# Design review: a minibinder for an HPt domain-containing protein

The target is an HPt domain-containing protein from Rhodospirillum rubrum.

Target sequence: MGSRQETVADGDGVIEAVSARLADEYLRGAADDLVVMAAILHEMEADPDRHDVLLPEIFRLSHDIKGQGGSFGYDLMSRIGNNLCRYLEILEVPLSAGQLARLSLYLETMRAVLGNRLRGDGGTRGAHLLAELALTTPSAA

Starting binder: MSELEKFGEELLKKYPTRRLIRIIRKALKRYREAEEGNSEEDKKVKENLEELLEKMQENYDKR

The predicted pose of the binder on its target:
């Protein structure tokens, strides 16, 4: 029971499809990055001696997430990614358990944004997610 | 002026050209890799992405 009779305007219908495709590319890349980031965080929790080689990988993934989201309607993801990048820049290895927990909170927050497909600023749910992070980004705001 | 051109201009006002070009190239790569699986709608979207990329690349090179 498809959309047989939707009067897809030639330009509008194609433009929406183009926009949706680009947003899908962002979502796929971000999801892949989060899988890798989770694995790296797990390794950091197990081995403090490797933080100096693993933290730069977390930073690279975060930078990619920051740079891509705003272009395609996921401004909340870019905002979270930017805050994470700023937090990472002030860390000194080895990270404490509290610092690793804060990184895990960033990861969980980004997973929630992707899992709920929170476009734009995320609305009310986005505001609640940012409030949970408020203790992690107060100085830059 | 086409609707695609208007869409492209609005994107360029909001976001850096280099990032847009990179994302568009990634989308095109997926269509290229799925060559025999592309529907008629996929081919039309692919063509519009190619046009958008060309325009953005031209604007970037002219700066």
């Amino acid at each position: 029971m498809g959309s047989r009779q939707e009067t897809v305007a030639d330009g509008d219908g194609v433009i929406e499809a183009v926009s949706a495709r680009l947003a899908d590319e962002y979502l796929r890349g971000a999801a892949d990055d989060l899988v890798v980031m989770a694995a790296i965080l797990h390794e950091m929790e197990a081995d403090p001696d490797r933080h100096d080689v693993l933290l730069p990988e977390i930073f690279r993934l975060s930078h990619d997430i920051k740079g891509q989201g705003g272009s395609f309607g996921y401004d909340l993801m870019s905002r979270i990614g930017n805050n994470l990048c700023r937090y990472l820049e002030i860390l000194e290895v080895p990270l404490s358990a509290g610092q690793l927990a804060r990184l895990s909170l960033y990861l969980e927050t980004m997973r929630a944004v992707l899992g709920n497909r929170l476009r734009g600023d995320g609305g009310t749910r986005g505001a609640h997610l940012l409030a949970e992070l408020a203790l992690t980004t107060p100085s830059a705001a | 002026m086409s609707e695609l051109e208007k869409f492209g201009e609005e994107l360029l006002k909001k976001y850096p050209t280099r990032r847009l070009i990179r994302i568009i190239r990634k989308a095109l790569k997926r269509y290229r890799e799925a060559e025999e699986g592309n529907s008629e709608e996929d081919k039309k979207v692919k063509e519009n992405l190619e046009e958008l990329l060309e325009k953005m690349q031209e604007n970037y090179d002219k700066r």

None of these binders has been made or assayed, so every structure and binding effect is a prediction.

## 1. F7I, Y15K and R19Y

Together, F7I, Y15K and R19Y are predicted to be deleterious, and the starting binder remains the running best. In that binder, F7 on helix 1 lies against target I15, V18 and S19, loop residue Y15 rests on target S71, and R19 on helix 2 grazes target G67 and Q68. The variant cannot be placed reliably, so its contacts are unknown. Losing the rings at positions 7 and 15 may cost packing, but no swap can be singled out.

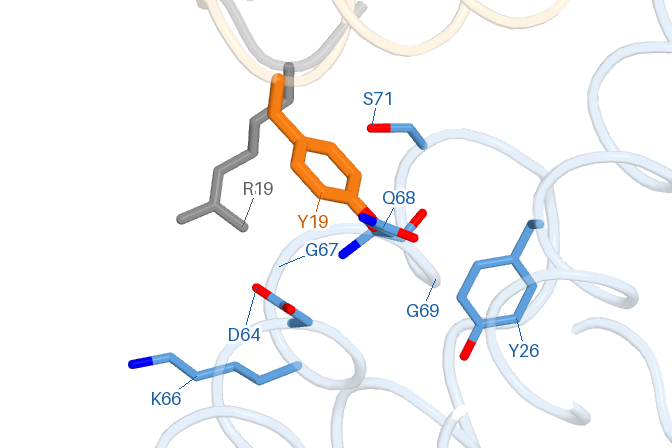
R19Y overlaid on the earlier pose, with the old side chain in gray, the new one in orange and target residues, including G67, Q68 and S71, in blue. These views use one predicted model apiece and draw its polar contacts as dashes; the text follows the consensus of the predictions, so the two can differ.

## 2. I24L and V45K

Computed binding goes down sharply with I24L and V45K. Binder I24 only brushes target L22, while V45 on helix 3 sits against target V18. No dependable pose emerges after the swaps. Placing a charged lysine against a nonpolar valine seems the likelier problem, although the change of branching at position 24 could also matter.

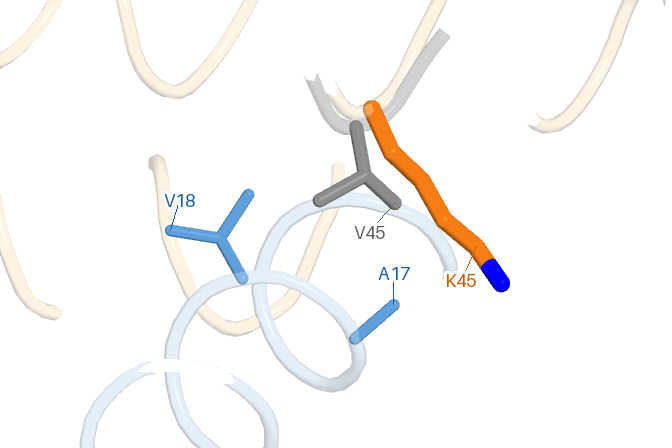
V45K superimposed on the earlier pose, beside target A17 and V18.

## 3. F7E and I24V

With F7E and I24V, the modelled interface deteriorates severely, and the binder's placement is uncertain. Binder F7 normally covers the largely nonpolar patch of target I15, V18 and S19, where a glutamate would shed water without gaining a positive partner. That probably matters more than shortening binder I24, which hardly reaches target L22, but the effects are not separated.

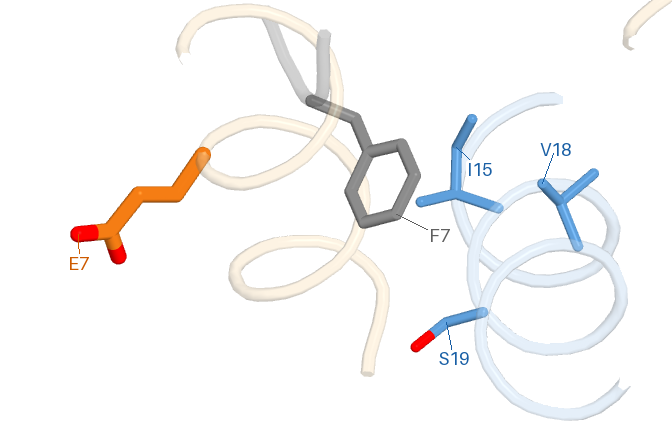
F7E set onto the earlier pose, with target I15, V18 and S19.

## 4. R19F

R19F alone is predicted to be beneficial, and this design becomes the running best. The binder's arginine only skims target G67 and Q68, whereas the phenylalanine settles against target Q68 and F72. A flat, nonpolar ring plausibly suits the glutamine side chain and its aromatic neighbour better than a flexible, charged chain does. F19 is carried forward.

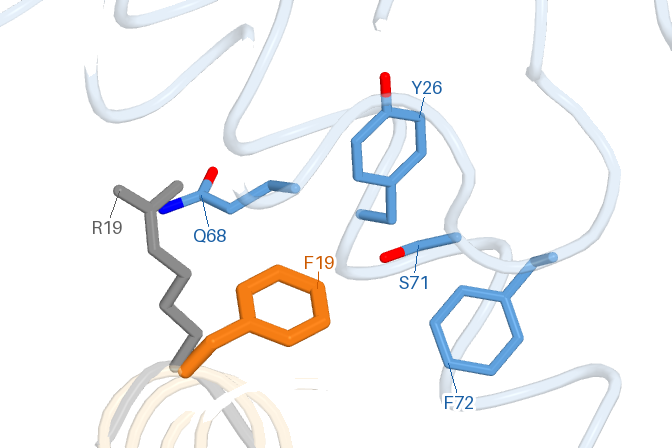
R19F among target Y26, Q68, S71 and F72, with the old binder overlaid on the new pose.

## 5. Y15Q, R18G and E41Q

Computed binding goes up substantially with Y15Q, R18G and E41Q, and all three enter the running best. Binder Y15 rests on target S71 and hydrogen-bonds to the backbone of target F72. Its replacement, Q15, hydrogen-bonds to the target's G67 backbone and to S71, while fitting against Q68 and S71. Glutamine's slim amide can both donate and accept hydrogen bonds, which appears to suit this polar spot.

Binder position 18 has no lasting target contact before or after, and Q41 just reaches target G13 and A17. Binder F7 also gains packing against target V18. Q15 offers the most visible explanation, but the credit belongs to the set.

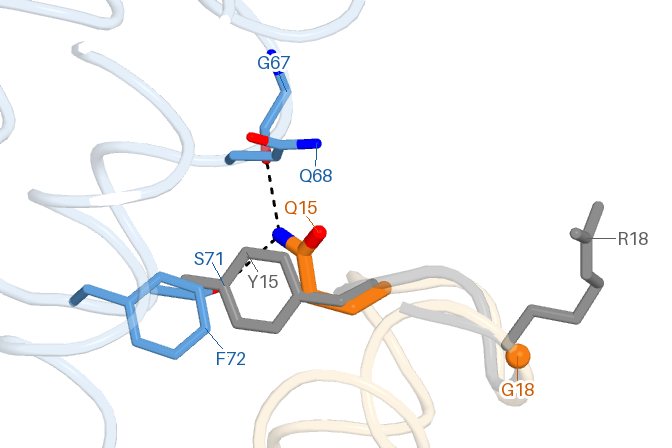
Y15Q and R18G with target G67, Q68, S71 and F72, the old binder superimposed on the new pose.

## 6. L4G and L49M

The pair L4G and L49M is predicted to be strongly deleterious. In the running best, binder L4 meets target I15 and binder L49 meets target L22, but the variant has no trustworthy pose for comparison. Glycine removes a nonpolar side chain and may loosen helix 1, while methionine is more flexible than the leucine it replaces. Either could undermine the packing.

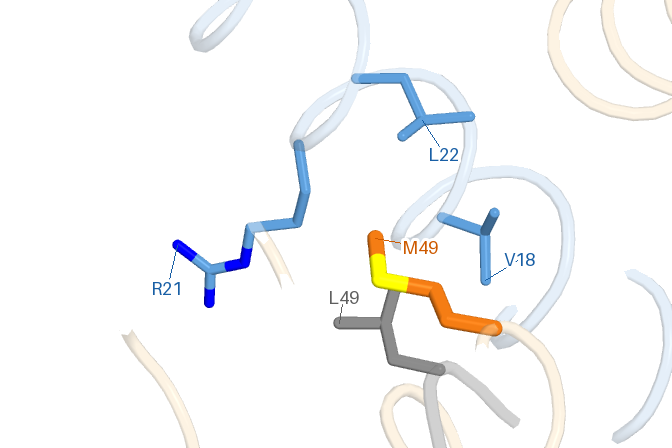
L49M near target V18, R21 and L22.

## 7. R30D

R30D leaves computed binding essentially unchanged and is not kept. Binder R30 lies against target E25 and R28, forming a salt bridge with the former while close to the like charge of the latter. D30 reverses the arrangement, pairing with target R21 and R28 but sitting near E25. Binder A27 also gains contact with target R21. On this patch of mixed charge, either sign seems to bring both attraction and repulsion.

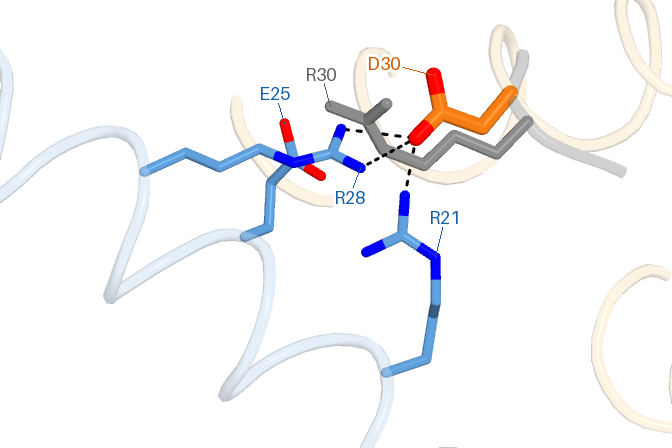
R30D with target R21, E25 and R28.

## 8. L20F and L49F

The modelled interface deteriorates greatly under L20F and L49F. Binder L20 lightly touches target F72 and binder L49 rests against target L22, but where the new rings would lie is unresolved. Both swaps preserve nonpolar character, so size or shape is the likely difficulty, either at the interface or between the binder's own helices.

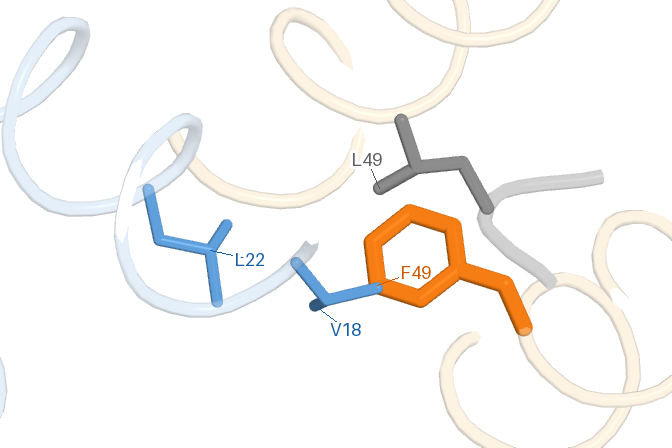
L49F beside target V18 and L22.

## 9. L20Y

On its own, L20Y sends computed binding far down. Where the leucine only grazes target F72, the tyrosine presses against target S71 and F72 and hydrogen-bonds to S71, including its backbone. Binder E3 and L4 gain packing with target I15 and V14 respectively, and binder Y31 gains a hydrogen bond to target R21.

Meanwhile, binder F7 loses target S19 and L22, and binder Q15 loses its packing against target S71. The larger ring may disturb more valuable interactions than it creates, though the contacts alone do not explain so large a drop.

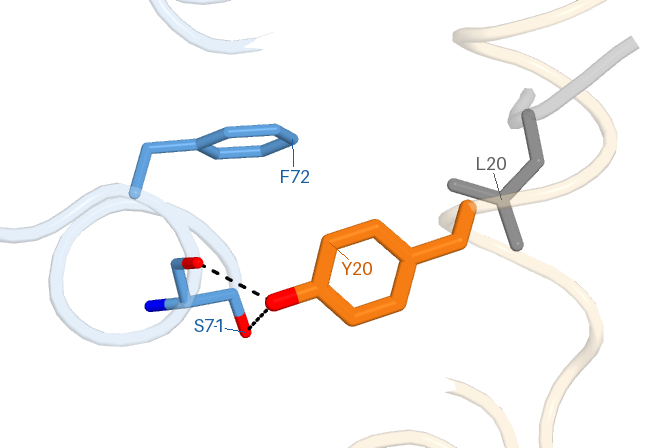
L20Y next to target S71 and F72.

## 10. L4H and L11V

Combining L4H with L11V is predicted to be highly deleterious, and no reliable pose results. Binder L4 ordinarily lies against target I15, while L11 sits at the fringe of target L22, S71 and F72. Histidine is a more polar partner for isoleucine, and valine is shorter and less suited to a helix than leucine. As in design 6, the result suggests that L4 matters without isolating it.

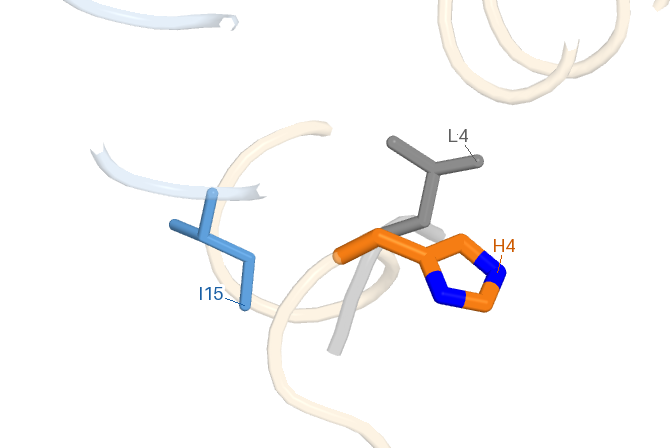
L4H beside target I15.

## 11. L20V

L20V is predicted to be neutral, so the running best keeps its leucine. The valine gives up a faint contact with target F72, which binder L11 now leans on, and binder I23 trades target L22 for Y26. Read alongside designs 8 and 9, this suggests that position 20 tolerates a smaller nonpolar side chain much better than an aromatic one.

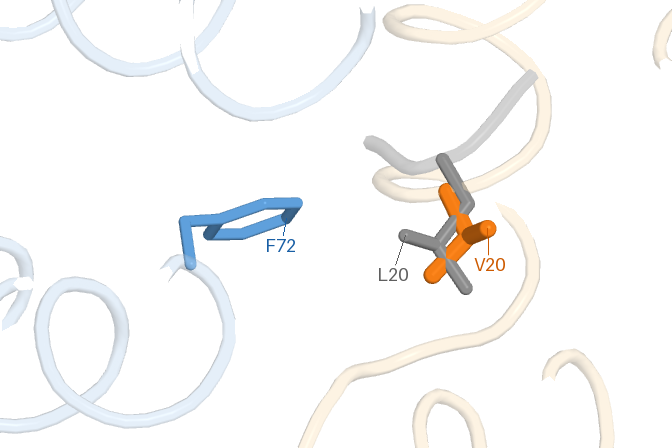
L20V with target F72.

## 12. K26G and Y31M

The modelled interface improves with K26G and Y31M, and both pass into the running best. Binder K26 lies along target E25, which G26 scarcely touches, and M31 takes over the tyrosine's packing against target R21. That arginine also gains contact with binder A27 and a salt bridge with binder D42. In exchange, binder I23 loses target F72, and binder R30 loses its packing against target E25.

Slimmer side chains may let the binder close around target R21, but the share of each swap is unknown.

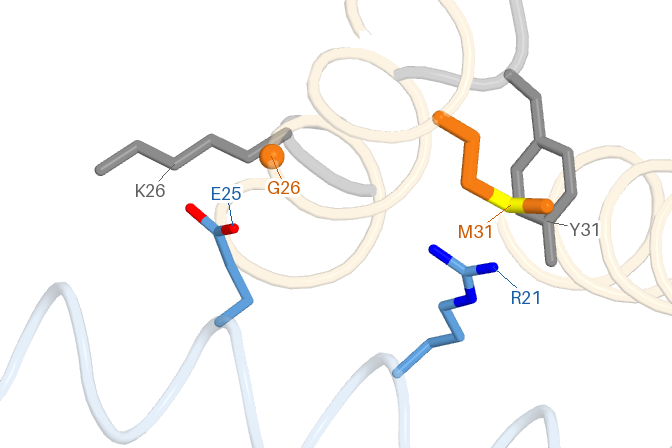
Y31M and K26G with target R21 and E25.

## 13. Q15R, L20E and G26F

Computed binding goes down steeply when Q15R, L20E and G26F are combined. The variant's position on the target is uncertain, and each swap carries a plausible cost. Arginine may not reproduce binder Q15's hydrogen bonds to target G67 and S71. Glutamate brings a charge near target F72, and phenylalanine adds bulk where binder G26 just meets target E25.

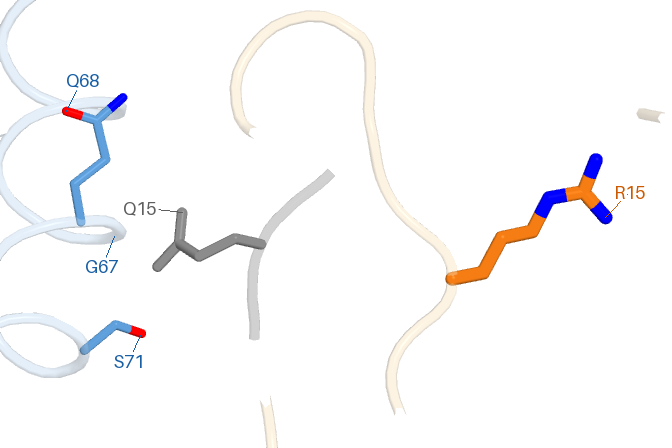
Q15R overlaid on the earlier pose, with target G67, Q68 and S71.

## 14. I23R

The single swap I23R makes the modelled interface deteriorate sharply. Binder I23 contacts both L22 and E25 of the target. The arginine retains only the packing against E25, with no salt bridge despite their opposite charges, and binder A27 loses target R21. The position appears to need a compact nonpolar side chain that fits beside target L22.

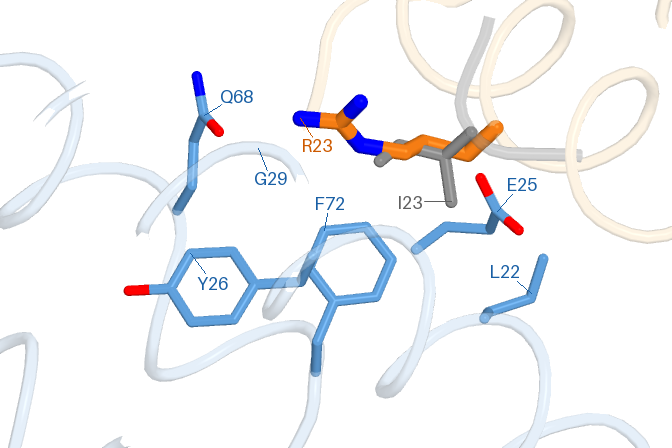
I23R among target L22, E25, Y26 and F72.

## 15. N48D

With N48D, computed binding stays about level, and the swap is not adopted. Binder N48 sits against target V14, whereas D48 only brushes target V14 and V18. Binder L49 also loses its contact with target V18. These losses seem to cost little, suggesting that the asparagine's packing is not essential.

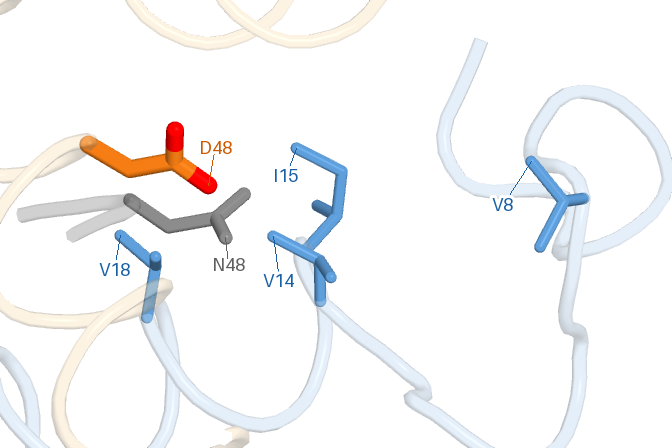
N48D near target V14, I15 and V18.

## 16. Q15R, F19I and A27L

As a group, Q15R, F19I and A27L are predicted to be severely deleterious. The binder shifts on the target, and its R15 merely grazes target Q68, without the glutamine's hydrogen bonds. Binder I19 meets target Y26, D64 and Q68 but lacks the ring's contact with F72. Binder L27 touches target L22 as well as the alanine's partner, R21.

In this pose, binder L20 reaches target Q68 and F72, and binder R22 pairs with target D33. However, binder M31 and D42 both lose target R21, and binder F7 loses target S19. The new contacts apparently fail to compensate, though which swap drives the shift is unclear.

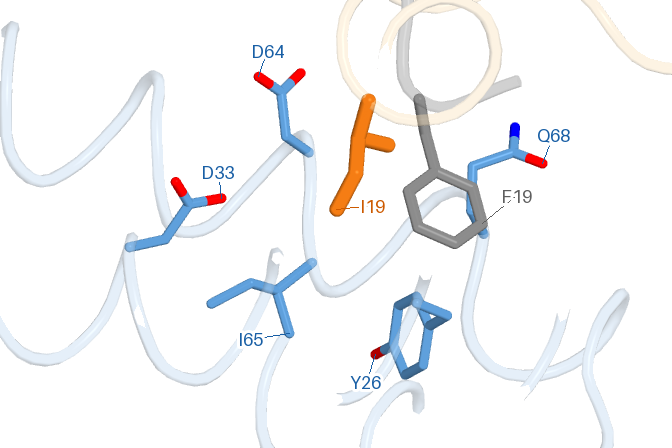
F19I with target Y26, D64 and Q68, the old binder set onto the new pose.

## 17. I23Q, V45I and N48L

I23Q, V45I and N48L together bring computed binding down by a wide margin. Binder Q23 exchanges packing against target L22 for a hydrogen bond to its backbone, and lies against target E25 and F72. Binder I45 keeps target A17 but loses V18, which binder L48 now contacts along with target V14. Binder A27 and L49 lose target R21 and L22 respectively.

Poorer nonpolar coverage of target L22 is a possible cause, as in design 14. Yet binder I23 loses that contact harmlessly in design 11, so the polarity of its replacement may matter too, as may the helix 3 swaps.

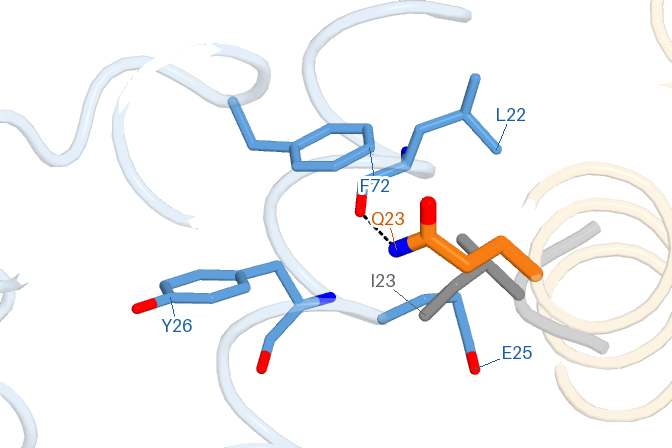
I23Q beside target L22, E25, Y26 and F72.

## 18. E51D

The predicted effect of E51D is neutral, and the running best stands. Neither glutamate nor aspartate at this position on binder helix 3 makes a persistent target contact. Shortening the side chain while keeping its charge presumably changes little at the interface.

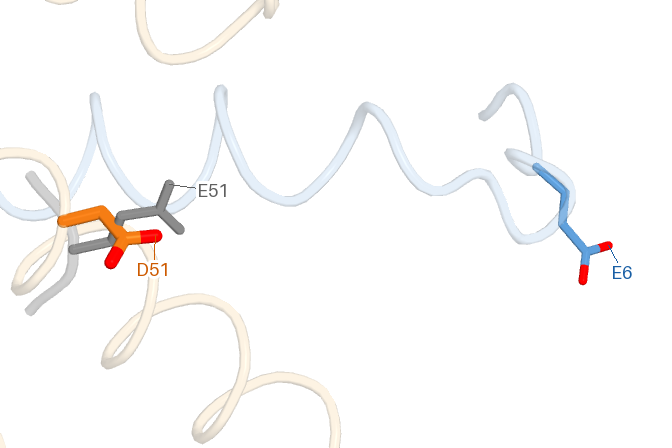
E51D with target E6.

## The resulting binder

The best design overall is design 12, which carries Y15Q, R18G, R19F, K26G, Y31M and E41Q. Its computed binding is far better than that of the starting binder, and its interface is predicted with confidence.

Final sequence: MSELEKFGEELLKKQPTGFLIRIIRGALKRMREAEEGNSEQDKKVKENLEELLEKMQENYDKR

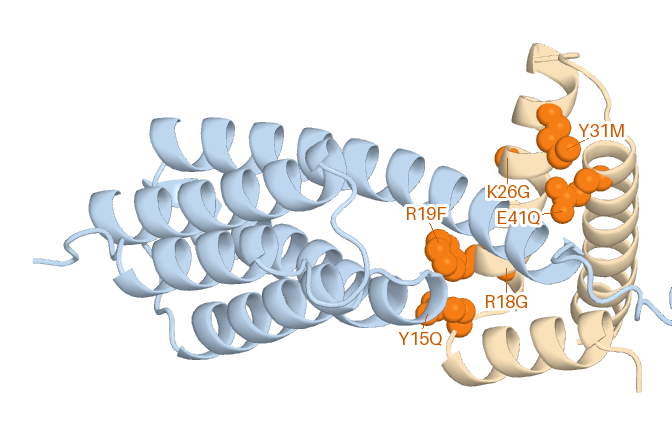
The whole final complex, with the target in pale blue, the binder in pale orange and the side chains that differ from the start as orange spheres.

## What this target wants from a binder

The predictions favor nonpolar coverage of the target helix bearing I15, V18 and L22, supplied by binder L4, F7, I23, V45 and L49. The case for a compact nonpolar side chain is most direct at position 23, while support for the others comes from combined swaps.

Around target G67, Q68, S71 and F72, they favor a hydrogen-bonding glutamine at binder position 15 and a phenylalanine at 19, the only gain traced to a single swap. Target R21 is best accommodated by a small A27, a flexible M31 and an acidic D42 on the binder, with glycine at 26, although these contributions are not separated. Binder R30 and K44 form salt bridges with target E25 and D10. Aspartate is tolerated at binder positions 30, 48 and 51 but brings no predicted gain.

The predictions argue against tyrosine at binder position 20 and arginine at 23. More tentatively, they disfavor charge at 7 or 45, phenylalanine at 20 or 49, arginine at 15 and the loss of L4. Added contacts are no guarantee of better computed binding, and the favored designs keep the nonpolar packing, the hydrogen bonds near target S71 and the contacts around target R21 together.